The target is holo-[acyl-carrier-protein] synthase from Serratia.

Target sequence: MNLGVDIIDIDRVATAITRSGDKLLHRLLTDDERRELGDITHNCERVAGFWAAKEAAVKALGTGFRLGIAFHDIEVRHDELGRPFYFFSGEFARLMKARGLAQSTLSISHCRTHAIAAAAFS

Starting binder: MDIEALREILKNMDPQAALEFGDKIVEFLERKVEETGDPRWAKLDQRFFNIYMHVLLRAASSNR

Backbone model:
Amino acid sequence: MNLGVDIIDIDRVATAITRSGDKLLHRLLTDDERRELGDITHNCERVAGFWAAKEAAVKALGTGFRLGIAFHDIEVRHDELGRPFYFFSGEFARLMKARGLAQSTLSISHCRTHAIAAAAFS
Amino acid sequence: MDIEALREILKNMDPQAALEFGDKIVEFLERKVEETGDPRWAKLDQRFFNIYMHVLLRAASSNR
Repeated sequence: MNLGVDIIDIDRVATAITRSGDKLLHRLLTDDERRELGDITHNCERVAGFWAAKEAAVKALGTGFRLGIAFHDIEVRHDELGRPFYFFSGEFARLMKARGLAQSTLSISHCRTHAIAAAAFS
Repeated sequence: MDIEALREILKNMDPQAALEFGDKIVEFLERKVEETGDPRWAKLDQRFFNIYMHVLLRAASSNR
């Protein structure tokens, strides 16, 4: 059982976005994820949730953003009930397969100040 | 260029100093990608930006 948890301060995300702008958002989020955020790209709560989910994933795998793993390798999507789930690609997907990890679970929660995500792989 | 050595150096620096240094590295790598179009520069740029993301978050806490 591989488990990872991450918590991110929403105000820190807002500050980072202000400093780095579109550059940060394009490097953090896939085209599909940015489309989901749409004209609410200044909604730092949702950005922090996506970021926390990607951090939780690399913690669950035990790698961090090393070994050629990119933020785009880890995509957050939502089902018809609005429940978040992962779509993996690139080096992250390769390592999941190499380690025999075929199942993933994602949970994201927010309060006014923080976003938290939990990832479990099996 | 040893990206993982840079990660450790930046982690051990003062947050604002690390951000200033990281900004210079990002600017340099982006310029090389634009100038050359070489995928090897693009790969280094992407790997460093993973580090820079954490430098940004860490520096944001010091500006509280």

Every structure and outcome here reflects a computer prediction of the interface rather than a laboratory measurement.

## Step 1

What does E4Y+E8N+L56K+L57R do to the starting binder? Computed binding goes down sharply, and the start remains the running best.

Originally, binder Leu56 and Leu57 on helix 3 lie against target Ser20, Arg12, Val13 and Trp51, while binder Glu4 pairs with target Arg66 and Glu8 has no steady partner. The variant cannot be placed reliably. Plausibly, positive charges suit the leucines' site near target Arg12 poorly, but no single mutation can be blamed.

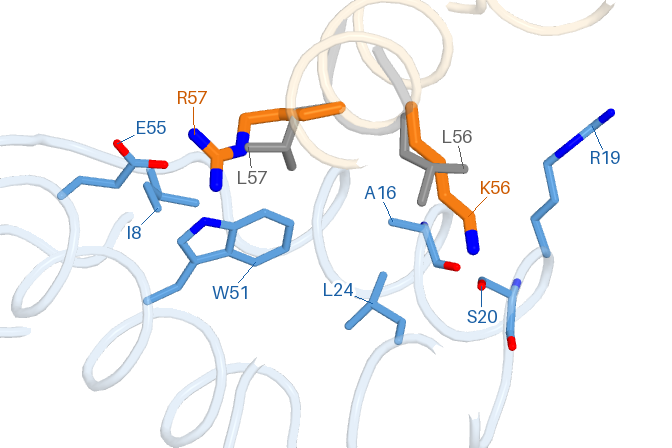
L57R and L56K, laid onto the earlier pose (old side chains gray, new orange, target blue), near target Arg19, Ser20, Trp51 and Glu55. The close-ups each come from a single predicted structure, whose polar contacts are dashed; the discussion ignores those that don't recur across predictions.

## Step 2

How does Q46E+M53L+H54Q+A60D fare? It is a poorer predicted binder and is set aside.

All four positions touch the target beforehand. Binder Met53 sits among target Leu24, Leu28, Trp51 and Phe71, and binder His54 hydrogen-bonds to target Glu55. Without a dependable structure for the variant, the cause stays open.

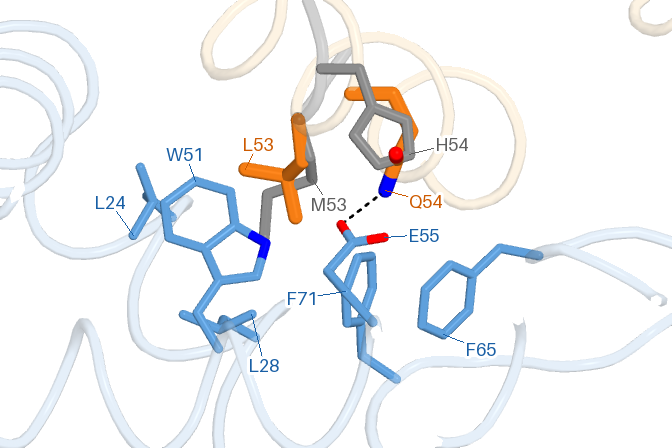
M53L and H54Q near target Leu24, Leu28, Trp51, Glu55 and Phe71.

## Step 3

What follows from K43R+M53A+H54K+S61A? The modelled interaction gets stronger, making this the running best.

Binder Lys54 turns the hydrogen bond with target Glu55 into a salt bridge. Binder Ala53 keeps only target Phe71 from methionine's contacts, but binder Phe49 trades target Lys23 for Leu28 and Phe71, and binder Glu27 now pairs with that lysine. Charge pairing and repacking may both contribute. Binder position 43 remains unengaged, and 61 still rests on target Arg12.

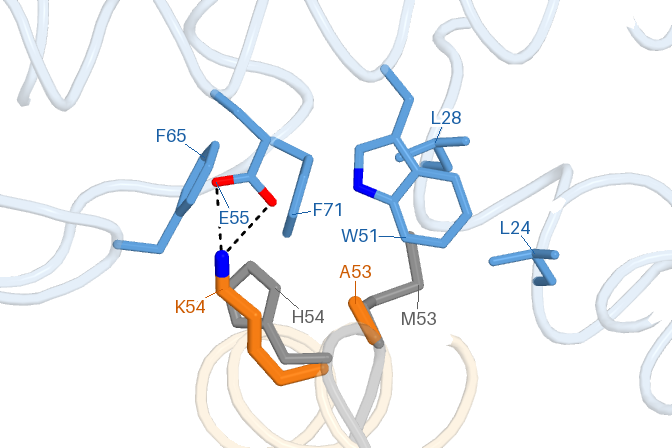
M53A and H54K near target Trp51, Glu55 and Phe71.

## Step 4

Does I3S+R47E change anything? It is expected to hurt and is dropped.

Neither position has steady target contact before or after. Elsewhere, amid some gains, binder Glu27 loses its bridge to target Lys23, and binder Leu56 leaves target Ala16 and Ser20, which suggests an indirect effect.

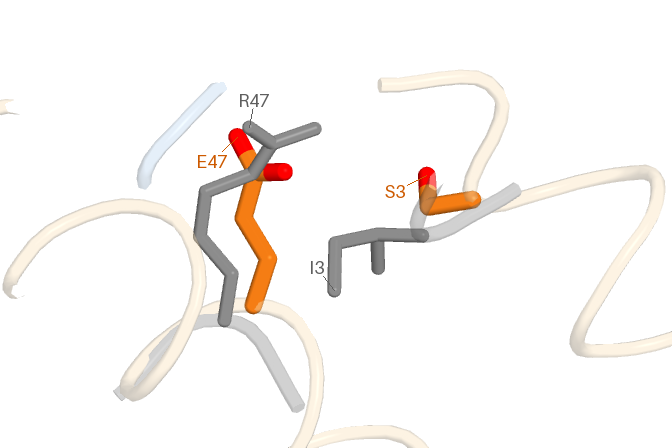
I3S and R47E, with no target residue close enough to draw.

## Step 5

What about A61D alone? Computed binding stays about level, and the running best keeps alanine.

Binder Asp61 retains the packing against target Arg12 and adds a salt bridge to it. The attraction may only repay the cost of pulling water away from both charges.

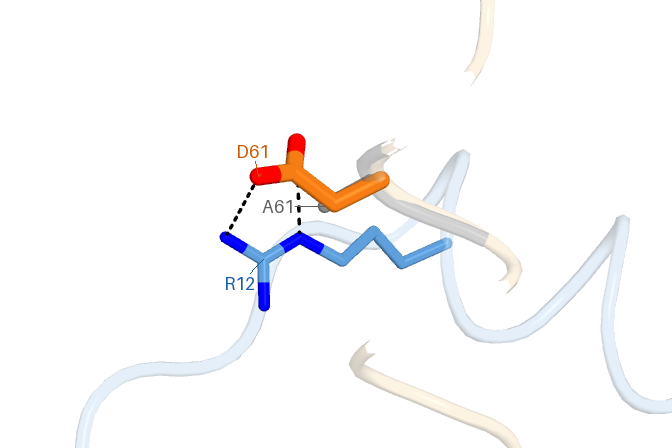
A61D beside target Arg12.

## Step 6

Where does I9K+L19A+R47E+R64Q lead? It is expected to enhance affinity, and all four mutations are carried forward.

The contacts offer no clear reason. Binder positions 9 and 47 have no steady partners, Ala19 gives up most of leucine's contact with target Arg19, and binder Gln64 only grazes target Asp9 and Arg12. Other contacts come and go. R47E also appears in step 4, a reminder that a group's outcome says little about each member.

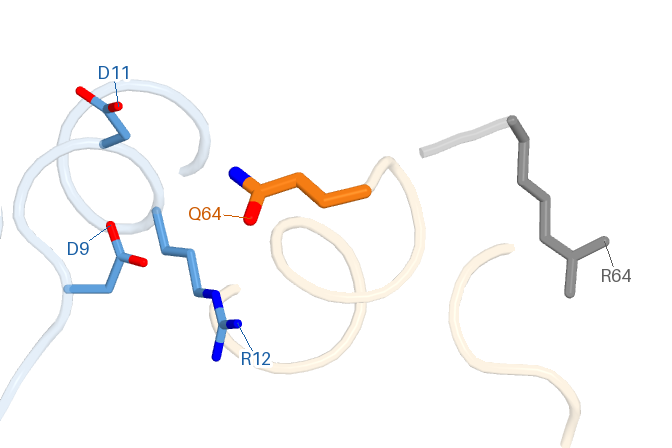
R64Q near target Asp9, Asp11 and Arg12, with the old binder laid onto the new pose.

## Step 7

What is the effect of K54M+L57I? The modelled interaction gets much weaker, so neither mutation is kept.

Binder Ile57 touches target Arg12, Val13 and Trp51, just as leucine does. Uncharged binder Met54, however, loses the salt bridge to target Glu55. That is the likelier cause, although isoleucine's branching near the backbone also makes it less suited to a helix.

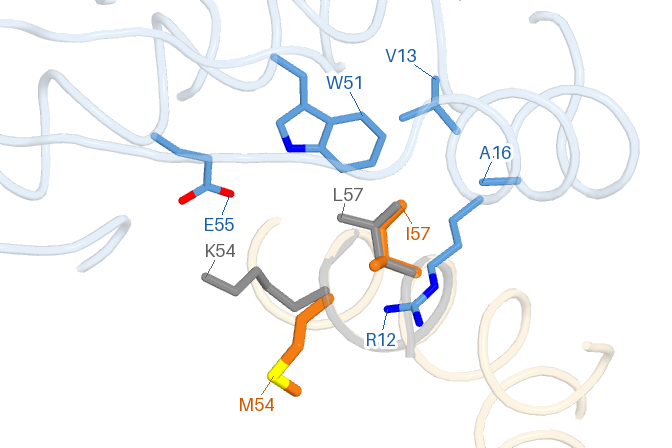
L57I and K54M near target Arg12, Val13, Trp51 and Glu55.

## Step 8

How does K54R+L57P compare with the running best? It is a far poorer predicted binder and is discarded.

No trustworthy arrangement emerges. Arginine could in principle still pair with target Glu55, so suspicion falls on proline, which lacks a backbone hydrogen-bond donor and may distort binder helix 3 where it meets target Trp51.

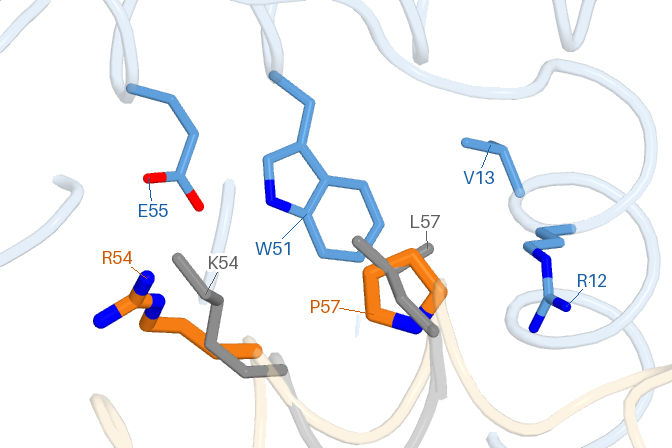
L57P and K54R near target Arg12, Val13, Trp51 and Glu55.

## Step 9

What happens with A19G? Computed binding goes down, and alanine stays.

Binder Ala19 only brushes target Arg19, whereas glycine makes a backbone hydrogen bond to it. That contact does not explain the drop; glycine's flexibility may destabilize binder helix 2.

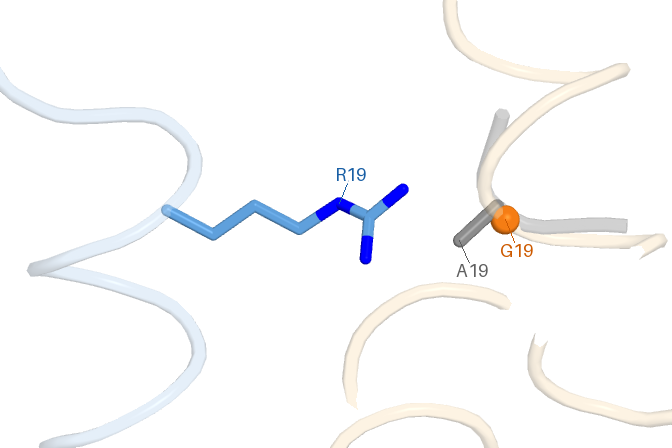
A19G beside target Arg19.

## Step 10

How does the binder respond to A53Q? The mutation is expected to help and joins the running best.

Binder Gln53 preserves alanine's packing against target Trp51 and Phe71 and adds a hydrogen bond to the tryptophan. Glutamine seems to fit because tryptophan offers both a flat nonpolar surface and a ring NH. Nearby, binder Phe49 regains target Leu28 and binder Tyr52 hydrogen-bonds to target Ser20, though a few other contacts lapse.

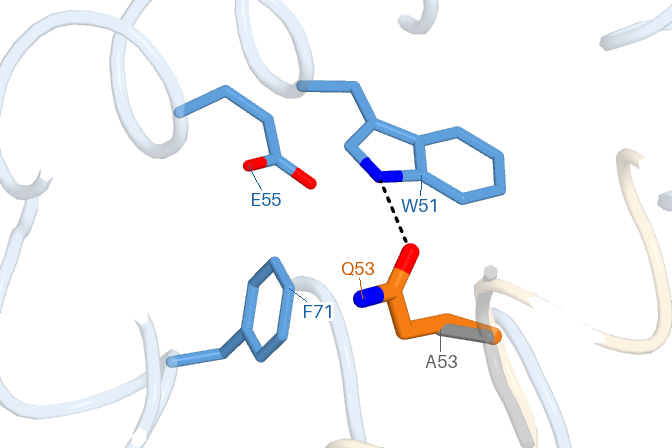
A53Q near target Trp51, Glu55 and Phe71.

## Step 11

Does E27D+N63S make a difference? Computed binding goes up, and both mutations are retained.

On helix 2, binder Glu27 by now hardly meets target Lys23, but the shorter aspartate forms a salt bridge with it. Binder position 63 skims target Thr15 either way. A better-placed negative charge is the likely explanation, though it is not tested alone.

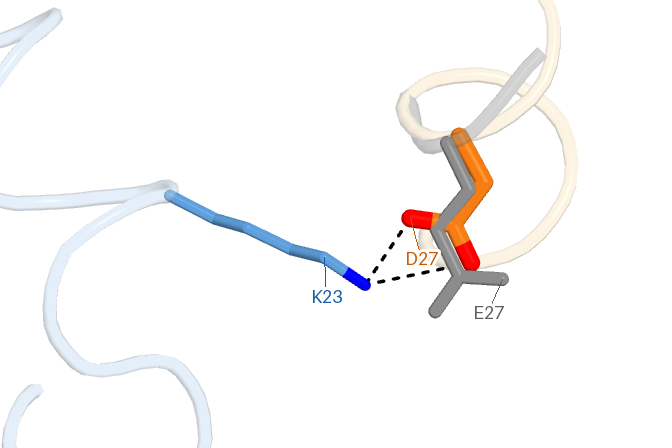
E27D beside target Lys23.

## Step 12

What comes of I3S+Q46N? It is expected to reduce affinity and is left behind.

The contacts say little: binder Asn46 lies against target Ala70 as glutamine does, and binder position 3 still has no steady partner. I3S also features in step 4, so the isoleucine may support the binder's own fold.

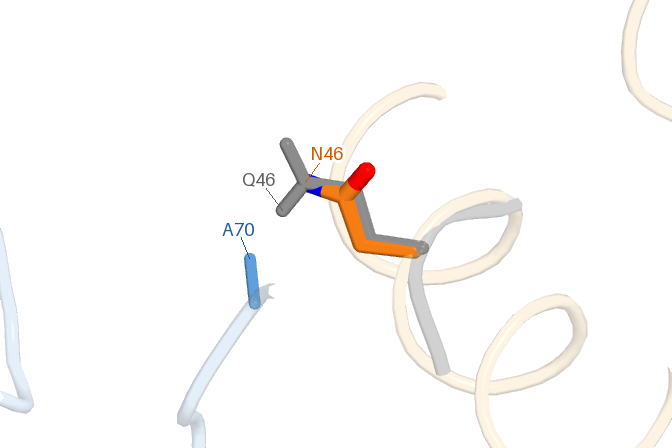
Q46N beside target Ala70.

## Step 13

How does E4R+R7E+F49K+Q53V turn out? Computed binding goes down steeply, leaving the running best unchanged.

The variant finds no convincing position on the target. Lysine replaces binder Phe49, whose ring nestles among target Leu24, Arg27, Leu28 and Phe71, probably a hostile place for a positive charge. Valine cannot supply glutamine's hydrogen bond to target Trp51, and both binder charges near target Arg66 are reversed, so several causes are possible.

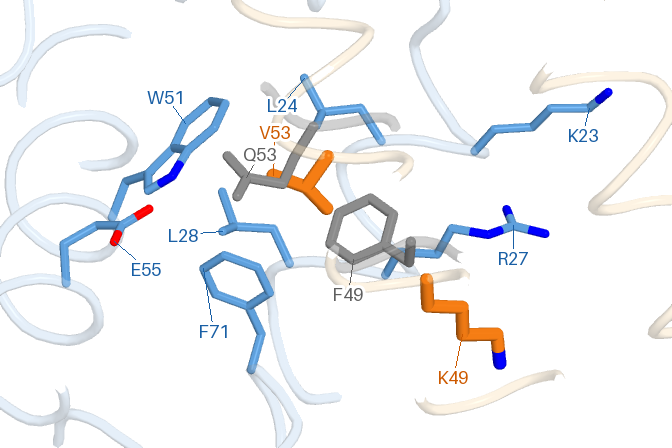
F49K and Q53V near target Leu24, Arg27, Leu28, Trp51 and Phe71.

## Step 14

What does Q53A do at this point? It makes a much poorer predicted binder, so glutamine stays.

Binder Ala53 still touches target Trp51 and Phe71, but the hydrogen bond disappears, and binder Phe49 slips off target Leu28. Mirroring step 10, this suggests that glutamine both bonds directly and supports its neighbor's packing.

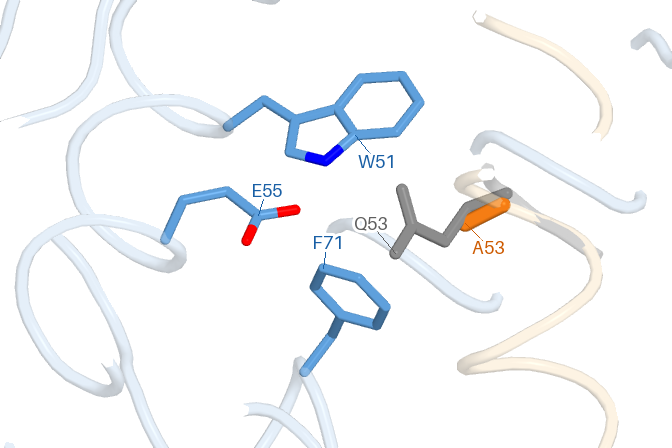
Q53A near target Trp51, Glu55 and Phe71.

## Step 15

Which way does Q53F+A60E move the prediction? The modelled interaction gets far weaker, and the pair is rejected.

Binder Phe53 spreads across target Leu24, Arg27, Leu28, Trp51 and Phe71 but loses the hydrogen bond. Binder Phe49 lets go of target Leu28 and Phe71, as though the two rings compete for one patch. Binder Glu60 keeps alanine's contacts with target Arg12 and Thr15, gains no salt bridge, and may share the blame.

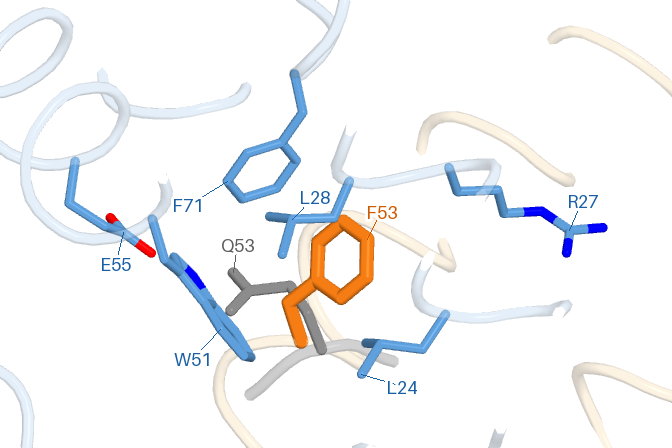
Q53F near target Leu24, Arg27, Leu28, Trp51 and Phe71.

## Step 16

What results from A19L+F49Y+Q53M+A61S? It is expected to reduce affinity greatly and is not adopted.

Binder Leu19 leans on target Arg19 again, and binder Ser61 hydrogen-bonds to target Arg12. Yet binder Met53, despite broader packing, lacks the bond to target Trp51, and binder Tyr49 misses target Leu28 and Phe71. The binder's links from Asp27 to target Lys23 and from Tyr52 to target Ser20 also vanish. These losses probably outweigh the gains.

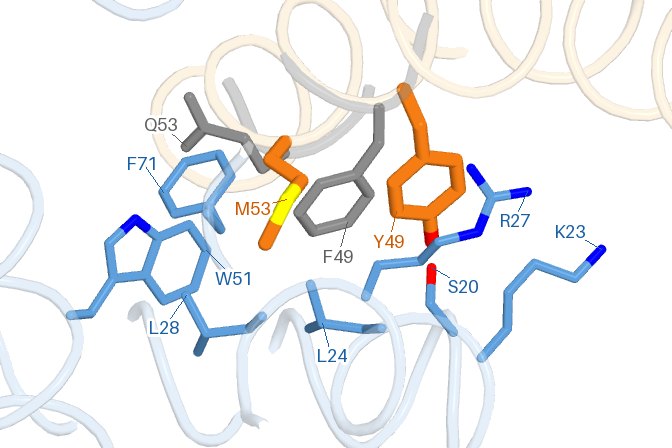
Q53M and F49Y near target Lys23, Leu24, Leu28, Trp51 and Phe71.

## The overall best

The design from step 11 is the overall best, a far better predicted binder than the start, with a confidently modelled interface. It carries I9K+L19A+E27D+K43R+R47E+M53Q+H54K+S61A+N63S+R64Q.

Final binder: MDIEALREKLKNMDPQAAAEFGDKIVDFLERKVEETGDPRWARLDQEFFNIYQKVLLRAAASSQ

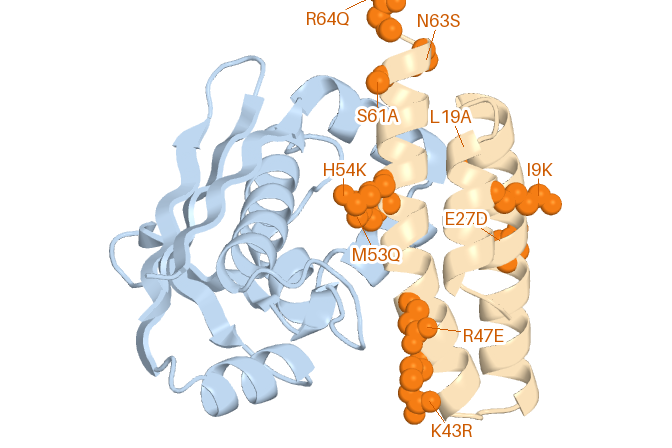
The whole final complex, with the target pale blue, the binder pale orange and side chains that differ from the start as orange spheres.

## What this target wants

The predictions favor an interface carried by binder helix 3. The clearest preference is for Gln53, which packs against and hydrogen-bonds to target Trp51. Grouped mutations also point to a nonpolar ring at binder position 49 for target Leu24, Leu28 and Phe71, lysine at 54 for target Glu55, and leucine at 57 for target Arg12 and Trp51. Binder Asn50 and Tyr52 add hydrogen bonds but are never varied.

Around this center, the favored design sets acids against the target's basic residues: binder Glu4 with target Arg66, Asp23 with target Arg19, Asp27 with target Lys23, and Glu30 and Asp45 with target Arg27. An extra salt bridge from binder position 61 brings no predicted gain.

In the binder, the predictions disfavor glycine at 19 and alanine in place of Gln53. With less certainty, they also argue against positive charges at 49, 56 or 57, proline at 57, an uncharged residue at 54, and large nonpolar side chains at 53 that appear to crowd out Phe49.